# Nanobody mutants against a DUF2147 domain protein

A loop methionine, flanked by a leucine and a glycine, was the landmark of this site on the DUF2147 domain-containing protein from Methylovirgula sp. 4M-Z18. The binder was a nanobody (VHH). All structures here were predicted, and the binding outcomes were computed from them rather than measured.

Target sequence: MHESGVRRMTRTAFLAAAMTIGFVGAAQAADISGLWLNDDRDAAIEISACGNALCGHIVWLKAPLDAAGKPAQDVNNPDAASRIRPLCGLQVIADLAPQSDGTWDNGHGYDPDSGKSYTLSAQLSGPDTLDLRGYVGMKLMGETETMTRAPKDLPRCKAGAK

Starting nanobody: QVQLVESGGGSVQAGGSLRLSCAASGSTQRILVMGWFRQAPGKEREGVAALDRSKGEYYYADSVKGRFTVSLDNAKNTVYLQMNSLKPEDTALYYCAALGGNLPGKPHRMRALYWGQGTQVTVSA

Predicted starting complex, target first:
Amino acid sequence: MHESGVRRMTRTAFLAAAMTIGFVGAAQAADISGLWLNDDRDAAIEISACGNALCGHIVWLKAPLDAAGKPAQDVNNPDAASRIRPLCGLQVIADLAPQSDGTWDNGHGYDPDSGKSYTLSAQLSGPDTLDLRGYVGMKLMGETETMTRAPKDLPRCKAGAK
Amino acid sequence: QVQLVESGGGSVQAGGSLRLSCAASGSTQRILVMGWFRQAPGKEREGVAALDRSKGEYYYADSVKGRFTVSLDNAKNTVYLQMNSLKPEDTALYYCAALGGNLPGKPHRMRALYWGQGTQVTVSA
């Protein structure tokens, strides 16, 4: 009683074998953590806990090098000093907060292809399907991209990778 | 590129009406959503009303429901905001916004968001 009442709900425990007992708590963070492949299958992000919210970083690119053979960079960023940042390892999701209805909202998303930022919400539309909605001001002023779970063996890029 | 030009702002007494217009020009083929935001002095910019062209969905802020109507003339790429029963609290700089425009060859990505320069609405008690 003391643990579950005060503690923090944590991963929905379900077991194949091992998960029969766990459940509880902040299962929402665990529900969308992991590797997600974008719709075009040319980038993957890793969603993970960061404080009381979720963050997301680029961990794989189909084309990790630019035309000159150098690591692809954040060249469309509106801040000129930031344009030299590598795309591999770039944080593209911040502050994505769990909601009581089982969704996530109020996140900050960044799209390096356009250099634009937006408010981000997320929800599972299936066990391996994640809808990320980027919007400005009101949810109608936005678009949804459906992500799928990435293969476990997807080669991961590193910040500044060659 | 998309350019947005607002018109129809002005001063009106409480209870009055105004109609704002926003004409889009340039690369307008792929505009999905058009709508209105406002910013009163000392406040954050807020969404007022919007229309999704493809789904026919509407959004209205709670503070304007029943008083404001957004509409779209697709042939002219022009969105309107009919504002009735205006209140002093509606005083703000009103911005047109559009989601869409030229695609750089990646249609699955978030489209660009374009803003007009704003038109002032002042409602006196």
């Amino acid at each position: 009683m003391h643990e579950s009442g005060v503690r923090r709900m944590t991963r929905t425990a379900f077991l194949a074998a091992a998960m029969t007992i766990g459940f509880v708590g902040a299962a929402q963070a665990a529900d969308i953590s992991g590797l997600w492949l974008n719709d075009d299958r040319d980038a993957a992000i890793e969603i993970s806990a960061c404080g009381n919210a979720l963050c997301g970083h680029i961990v794989w690119l189909k084309a990790p090098l630019d035309a000159a053979g150098k690591p692809a960079q954040d060249v469309n960023n509106p801040d000129a000093a930031s344009r030299i940042r590598p795309l591999c390892g770039l944080q593209v999701i911040a502050d994505l907060a769990p909601q009581s209805d089982g969704t996530w909202d109020n996140g900050h998303g960044y799209d390096p292809d356009s250099g634009k930022s937006y408010t981000l919400s997320a929800q599972l539309s299936g066990p391996d399907t994640l809808d990320l909605r980027g919007y400005v001001g009101m949810k109608l002023m936005g678009e949804t991209e459906t992500m799928t779970r990435a293969p476990k063996d997807l080669p991961r890029c590193k910040a500044g990778a060659k | 590129q998309v350019q947005l030009v607002e018109s129809g702002g002005g001063s009106v007494q409480a209870g009055g009406s105004l109609r704002l217009s926003c004409a889009a020009s340039g690369s307008t083929q792929r505009i999905l959503v058009m709508g209105w935001f406002r910013q009163a002095p000392g406040k954050e910019r807020e969404g007022v009303a919007a229309l999704d062209r493809s789904k026919g969905e509407y959004y209205y802020a709670d503070s304007v429901k029943g008083r404001f109507t957004v509409s779209l003339d697709n042939a002219k790429n022009t969105v309107y905001l009919q504002m009735n029963s205006l209140k002093p609290e509606d005083t703000a700089l009103y911005y047109c916004a559009a989601l869409g425009g030229n695609l750089p060859g990646k249609p699955h990505r978030m489209r660009a968001l374009y803003w007009g320069q704003g038109t002032q609405v002042t409602v006196s008690a």

Residues are numbered sequentially along each chain, not by an antibody scheme. In the starting model, the nanobody's framework and CDRs gathered around that methionine, target Met141, and its neighbors Val136, Met138 and Leu140. CDR3 also reached an acidic patch that included target Asp40, Asp42, Asp111 and Asp113. Each mutant was made from the best design so far and compared with it.

## 1. Gly35Tyr

Per the model, binding after Gly35Tyr moved downward relative to the starting design. Gly35, in CDR1, had only grazed target Met141, and the mutant could not be placed reliably on the target. There was probably too little room for an aromatic ring.

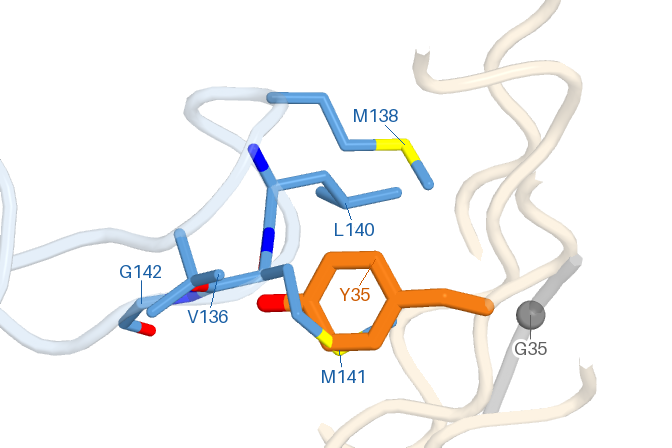
Gly35Tyr laid onto the earlier pose near target Val136, Met138, Leu140 and Met141, with the old side chain gray, the new one orange and target residues blue, as in all close-ups. These views use one predicted model apiece and draw its polar contacts as dashes; some don't hold up in repeat predictions, and the text doesn't count them.

## 2. Leu99Val

What Leu99Val produced was weaker predicted binding. Leu99, in CDR3, had rested against target Met141 and Gly142; with valine, the binding geometry became uncertain. Valine is also hydrophobic but is shorter and branches nearer the backbone, so reach and shape likely mattered.

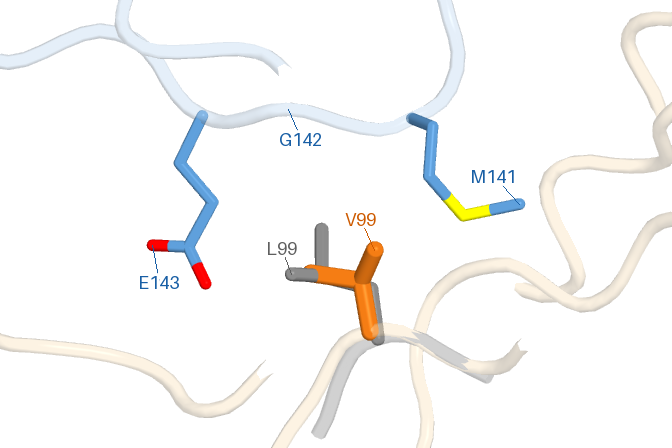
Leu99Val laid onto the earlier pose beside target Met141, Gly142 and Glu143.

## 3. Tyr58Phe and Arg111Gly

With Tyr58Phe and Arg111Gly included, the binder was expected to track the starting design closely. CDR2 position 58 brushed target Leu140 with either ring. In CDR3, glycine gave up Arg111's packing and salt bridge with target Glu143 but kept the backbone hydrogen bond. Binder Ala50 gained contact with target Leu140, and binder Met110 with target Tyr135. The salt bridge seemed dispensable, although these gains may have masked its loss. Neither mutation was kept.

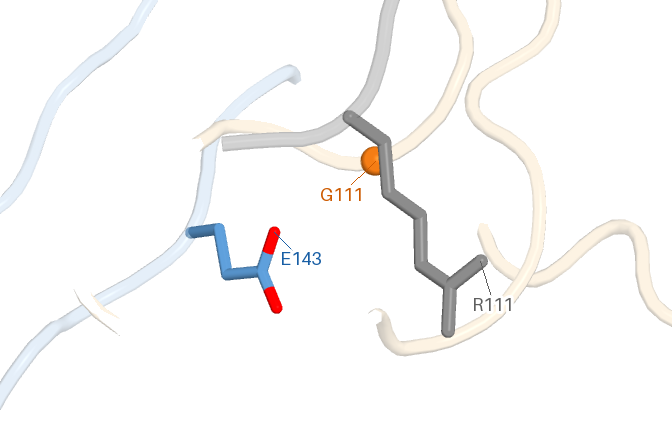
Arg111Gly beside target Glu143.

## 4. Leu51Trp

After Leu51Trp, modelled binding moved downward. Leu51, in CDR2, had made only glancing contact with target Leu140, yet the mutant had no dependable docked arrangement. So small a contact hardly explained the loss; the bulky indole may have disturbed the nanobody's own packing.

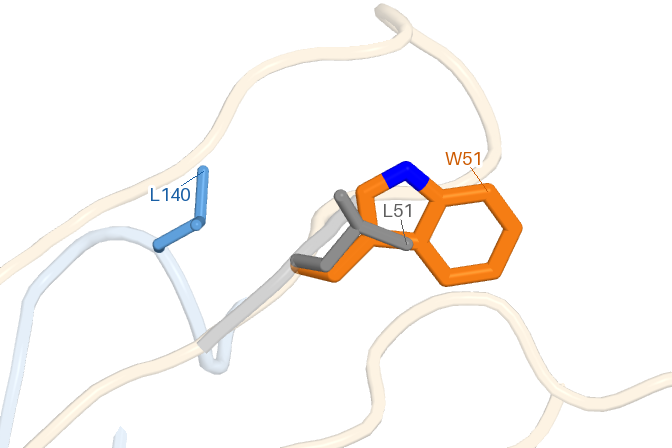
Leu51Trp laid onto the earlier pose near target Leu140.

## 5. Arg111Trp

Arg111Trp produced tighter predicted binding and became the best design so far. Where the CDR3 arginine had engaged target Glu143, tryptophan lay against target Tyr118, Gly134, Val136 and Gly142. Glycines leave room for a flat ring to approach the backbone, while tyrosine and valine offer nonpolar surface. That fit apparently outweighed the loss of both the Glu143 pairing and a salt bridge from binder Arg109 to target Asp111.

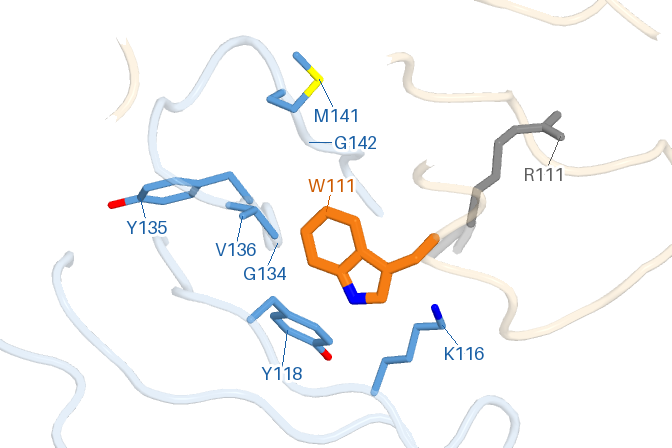
Arg111Trp among target residues including Tyr118, Gly134, Val136 and Gly142.

## 6. Ala112Asp

With Ala112Asp added, the binder was predicted to perform about as well as the Trp111 design. Neither alanine nor aspartate at this CDR3 position touched the target consistently, so the new charge had no partner there. Binder Arg109 picked up a salt bridge to target Asp40 without evident benefit, and the mutation was set aside.

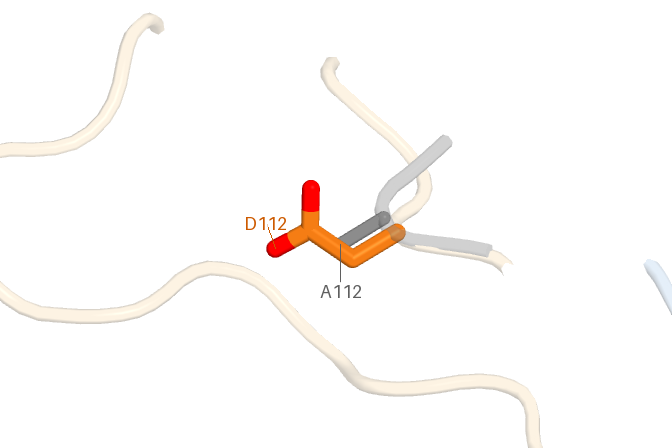
Ala112Asp, with no target residue close enough to be drawn.

## 7. Asp52Arg and His108Lys

Per the model, Asp52Arg with His108Lys moved binding upward, and both were carried forward. In CDR2, Asp52 had leaned on target Leu140, whereas arginine sat near target Arg133, an ordinarily repulsive pairing. In CDR3, His108's hydrogen bond to target Asn38 gave way to light lysine contacts with target Asp39 and Thr144.

The clearer gains lay elsewhere: binder Glu57 met target Leu140, and binder Arg109 regained its salt bridge to target Asp111 and packed against it. Extra positive charge may have suited this largely acidic site, but neither mutation could be credited alone.

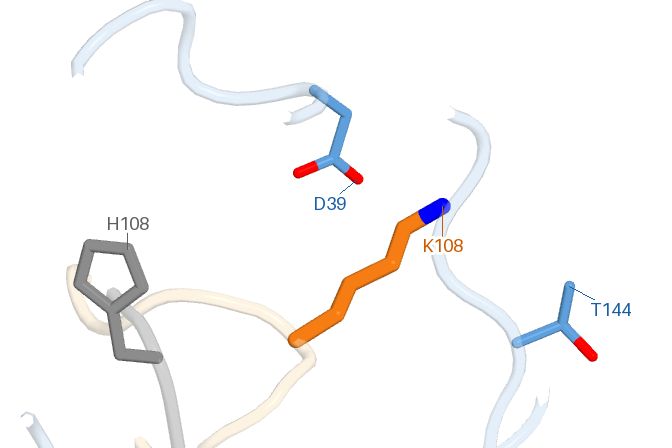
His108Lys near target Asp39 and Thr144, with the old binder laid onto the new pose.

## 8. Ala50Asn

What Ala50Asn produced was much weaker predicted binding. The methyl group of Ala50, in CDR2, had nestled against target Met138, and the mutant complex could not be modelled with confidence. A larger, polar amide was probably a poor match for this close, nonpolar contact.

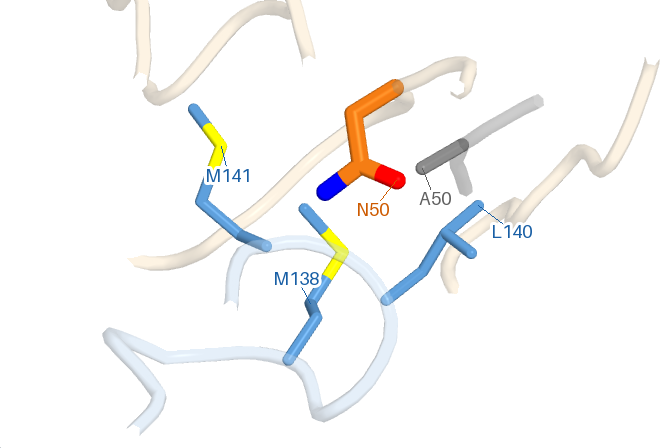
Ala50Asn beside target Met138, Leu140 and Met141.

## 9. Leu51Glu and Leu99Thr

Carrying Leu51Glu and Leu99Thr, the binder was expected to fall far short of the best design so far. The leucines had skimmed target Leu140 and covered target Met141 and Gly142, respectively; without them, no reliable placement emerged. Threonine shares valine's short, branched shape, and glutamate put a charge in a hydrophobic position. Either or both could have been responsible.

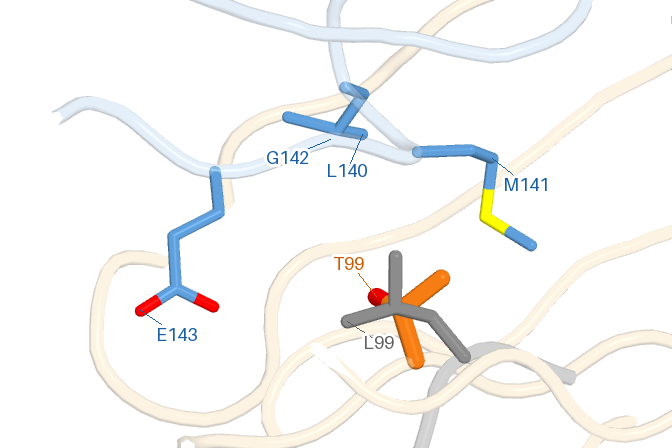
Leu99Thr near target Leu140, Met141, Gly142 and Glu143.

## 10. Arg109Gly

Computed binding moved downward after Arg109Gly. This CDR3 arginine had formed salt bridges with target Asp40, Asp42, Asp111, Asp113 and Glu145, plus a backbone hydrogen bond to target Tyr118. Glycine kept only a faint touch on target Asp111. Binder Pro107 and Trp111 also lost contacts, while binder Lys108 paired with target Asp39 and binder Arg52 met target Leu140. These gains apparently could not replace a positive charge set among so many carboxylates.

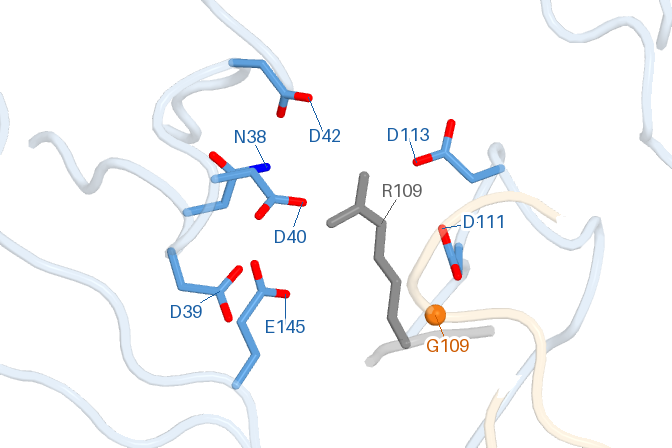
Arg109Gly near target residues including Asp40, Asp42, Asp111, Asp113 and Glu145.

## 11. Arg109Pro

Arg109Pro led to weaker predicted binding. Proline made no lasting contact with the target, and the nanobody adopted a different pose. As with glycine, losing the charge that served the acidic patch was the likely cause, and proline's ring may also have constrained CDR3.

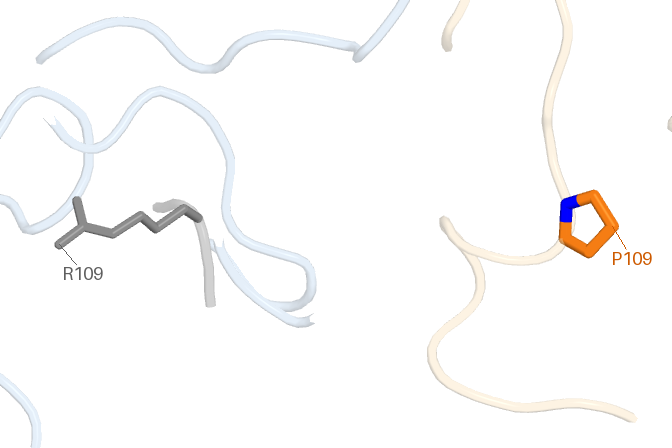
Arg109Pro with the old binder laid onto the new pose and no target residue close enough to be drawn.

## 12. Leu113Pro

With Leu113Pro included, the binder was predicted to underperform the best design so far by a wide margin. Leu113, in CDR3, had pressed against target Val136, while proline touched target Met141 instead. Binder Lys108 gained a salt bridge to target Asp39, but binder Glu57, Pro107 and Arg109 lost contacts with target Leu140, Asp40 and Glu145, respectively. Such scattered changes suggested that proline distorted the loop as well as uncovering the valine.

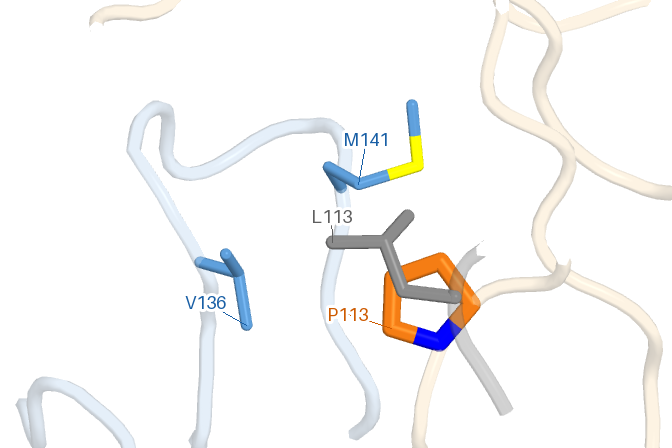
Leu113Pro beside target Val136 and Met141.

## 13. Glu57Ala

Per the model, binding after Glu57Ala moved neither up nor down. Glu57, in CDR2, had lain against target Leu140, which alanine scarcely reached. A glutamate offers a leucine little beyond its short carbon stem, so the contact was probably worth little. Glu57 was retained.

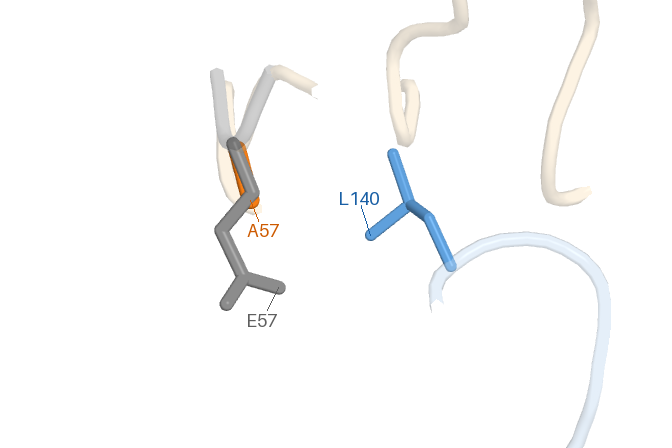
Glu57Ala beside target Leu140.

## 14. Ala112Asp with Arg52 and Lys108 present

Here Ala112Asp produced tighter predicted binding, and the mutant became the best design so far. Alanine had made no persistent target contact, but aspartate now formed a salt bridge with target Lys116. In mutant 6, the same mutation had found no partner. The intervening Arg52 and Lys108 mutations may have positioned CDR3 so that the charges could meet, which showed why a neutral mutation can be worth retesting in a new background.

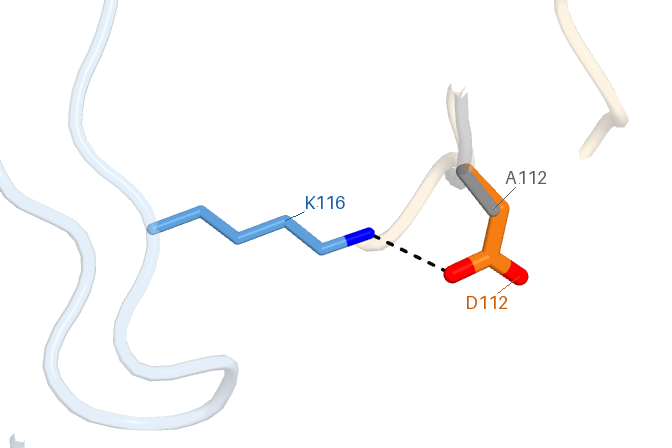
Ala112Asp beside target Lys116.

## 15. Met34Tyr and Pro104Leu

With Met34Tyr and Pro104Leu together, the binder was expected to lag far behind the best design so far. CDR1 position 34 grazed target Met141 before and after, and CDR3 position 104 stayed essentially clear of the target. Binder Ala50 gained contact with target Leu140, but binder Pro107, Arg109 and Met110 lost packing against target Asp40, Asp111 and Asp113, respectively. The damage looked indirect, and this pair alone could not show which mutation caused it.

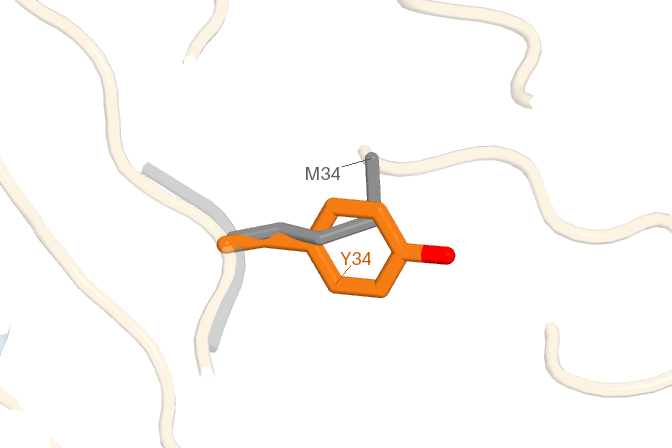
Met34Tyr, with no target residue close enough to be drawn.

## 16. Ala50Ile and Asp112His

After Ala50Ile and Asp112His, modelled binding moved sharply downward, and the binder's placement became uncertain. Ala50 had fitted against target Met138, and Asp112 had paired with target Lys116. Histidine removed the negative charge, while isoleucine added bulk where asparagine had also fared badly. That suggested a size limit at position 50, though the two effects could not be separated.

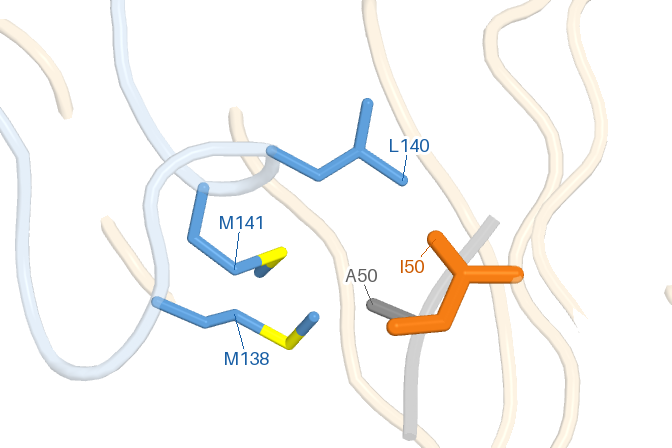
Ala50Ile near target Met138, Leu140 and Met141.

## 17. Met34Tyr and Pro107Thr

What Met34Tyr and Pro107Thr produced was weaker predicted binding, in a shifted pose. Tyr34, like methionine, only brushed target Met141. In CDR3, Pro107 had sat against target Asp40, whereas threonine lightly touched target Thr144. Binder Ala50 again reached target Leu140, but binder Arg109 lost its salt bridges to target Asp40 and Asp111. The rigid proline may have helped aim that arginine, although Tyr34 could have contributed to the loss.

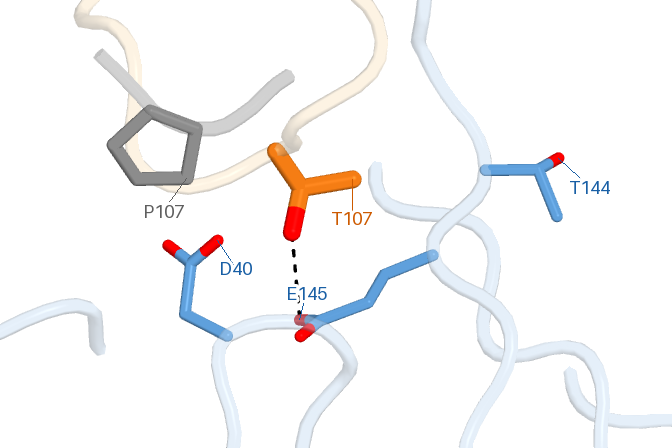
Pro107Thr near target Asp40, Thr144 and Glu145.

## 18. Pro104Leu

With Pro104Leu alone, the binder was predicted to underperform the best design so far severely. Neither residue held a stable target contact, yet the pose shifted. Binder Arg109 lost salt bridges to target Asp40 and Asp113, and binder Met110 came away from target Asp113. A new hydrogen bond from binder Arg52 to the backbone of target Gly142 did not compensate. Pro104 probably held CDR3 in shape, and its loss could have been enough to account for mutant 15.

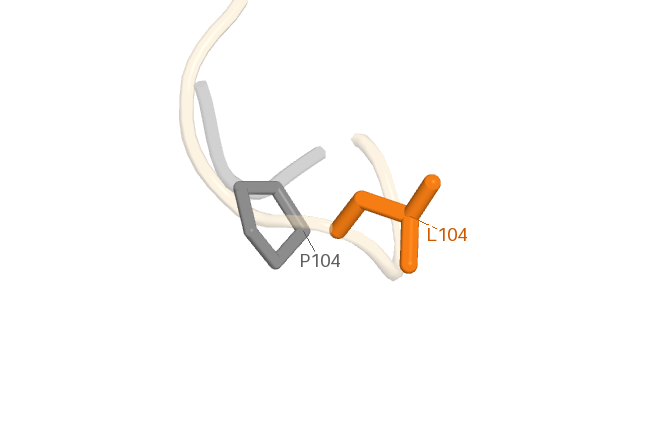
Pro104Leu, with no target residue close enough to be drawn.

## The final design

The best design overall was mutant 14, carrying Asp52Arg, His108Lys, Arg111Trp and Ala112Asp. It was predicted to bind far better than the starting nanobody, with a confidently modelled interface.

Final nanobody: QVQLVESGGGSVQAGGSLRLSCAASGSTQRILVMGWFRQAPGKEREGVAALRRSKGEYYYADSVKGRFTVSLDNAKNTVYLQMNSLKPEDTALYYCAALGGNLPGKPKRMWDLYWGQGTQVTVSA

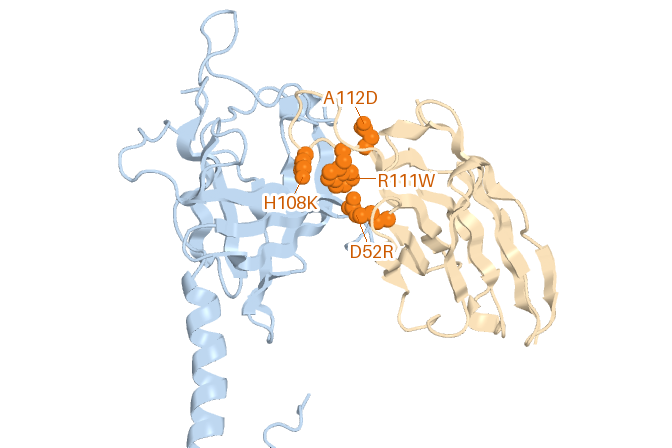
The final complex, with the target pale blue, the binder pale orange and the side chains that differ from the start shown as orange spheres.

## What the predictions favored

The predictions favored nonpolar cover for the target loop from Val136 to Met141, supplied by binder Val33, framework Phe37, Ala50, Tyr59, Leu99 and Leu113. Where this cover was tested, they preferred leucine at 99 and 113 and a small side chain at 50. At binder position 111 they favored a broad aromatic ring, which in the final model lay against target Tyr118, Val136, Gly142 and Glu143 while the residue made a backbone hydrogen bond with target Lys116.

Among the charges, they favored arginine at binder position 109, facing target Asp40, Asp111, Asp113 and Glu145. Aspartate at 112 helped when it could reach target Lys116. Binder Arg52 and Lys108 were supported only as a pair, with Arg52 ultimately bridging to target Glu143 despite the nearby target Arg133.

The models disfavored added bulk at binder positions 35, 50 and 51, short branched residues at 99, and glycine or proline at 109. They also argued against introducing proline at 113 or removing it from 104 and, less certainly, 107, probably because the shape of CDR3 kept its charged and nonpolar contacts in place.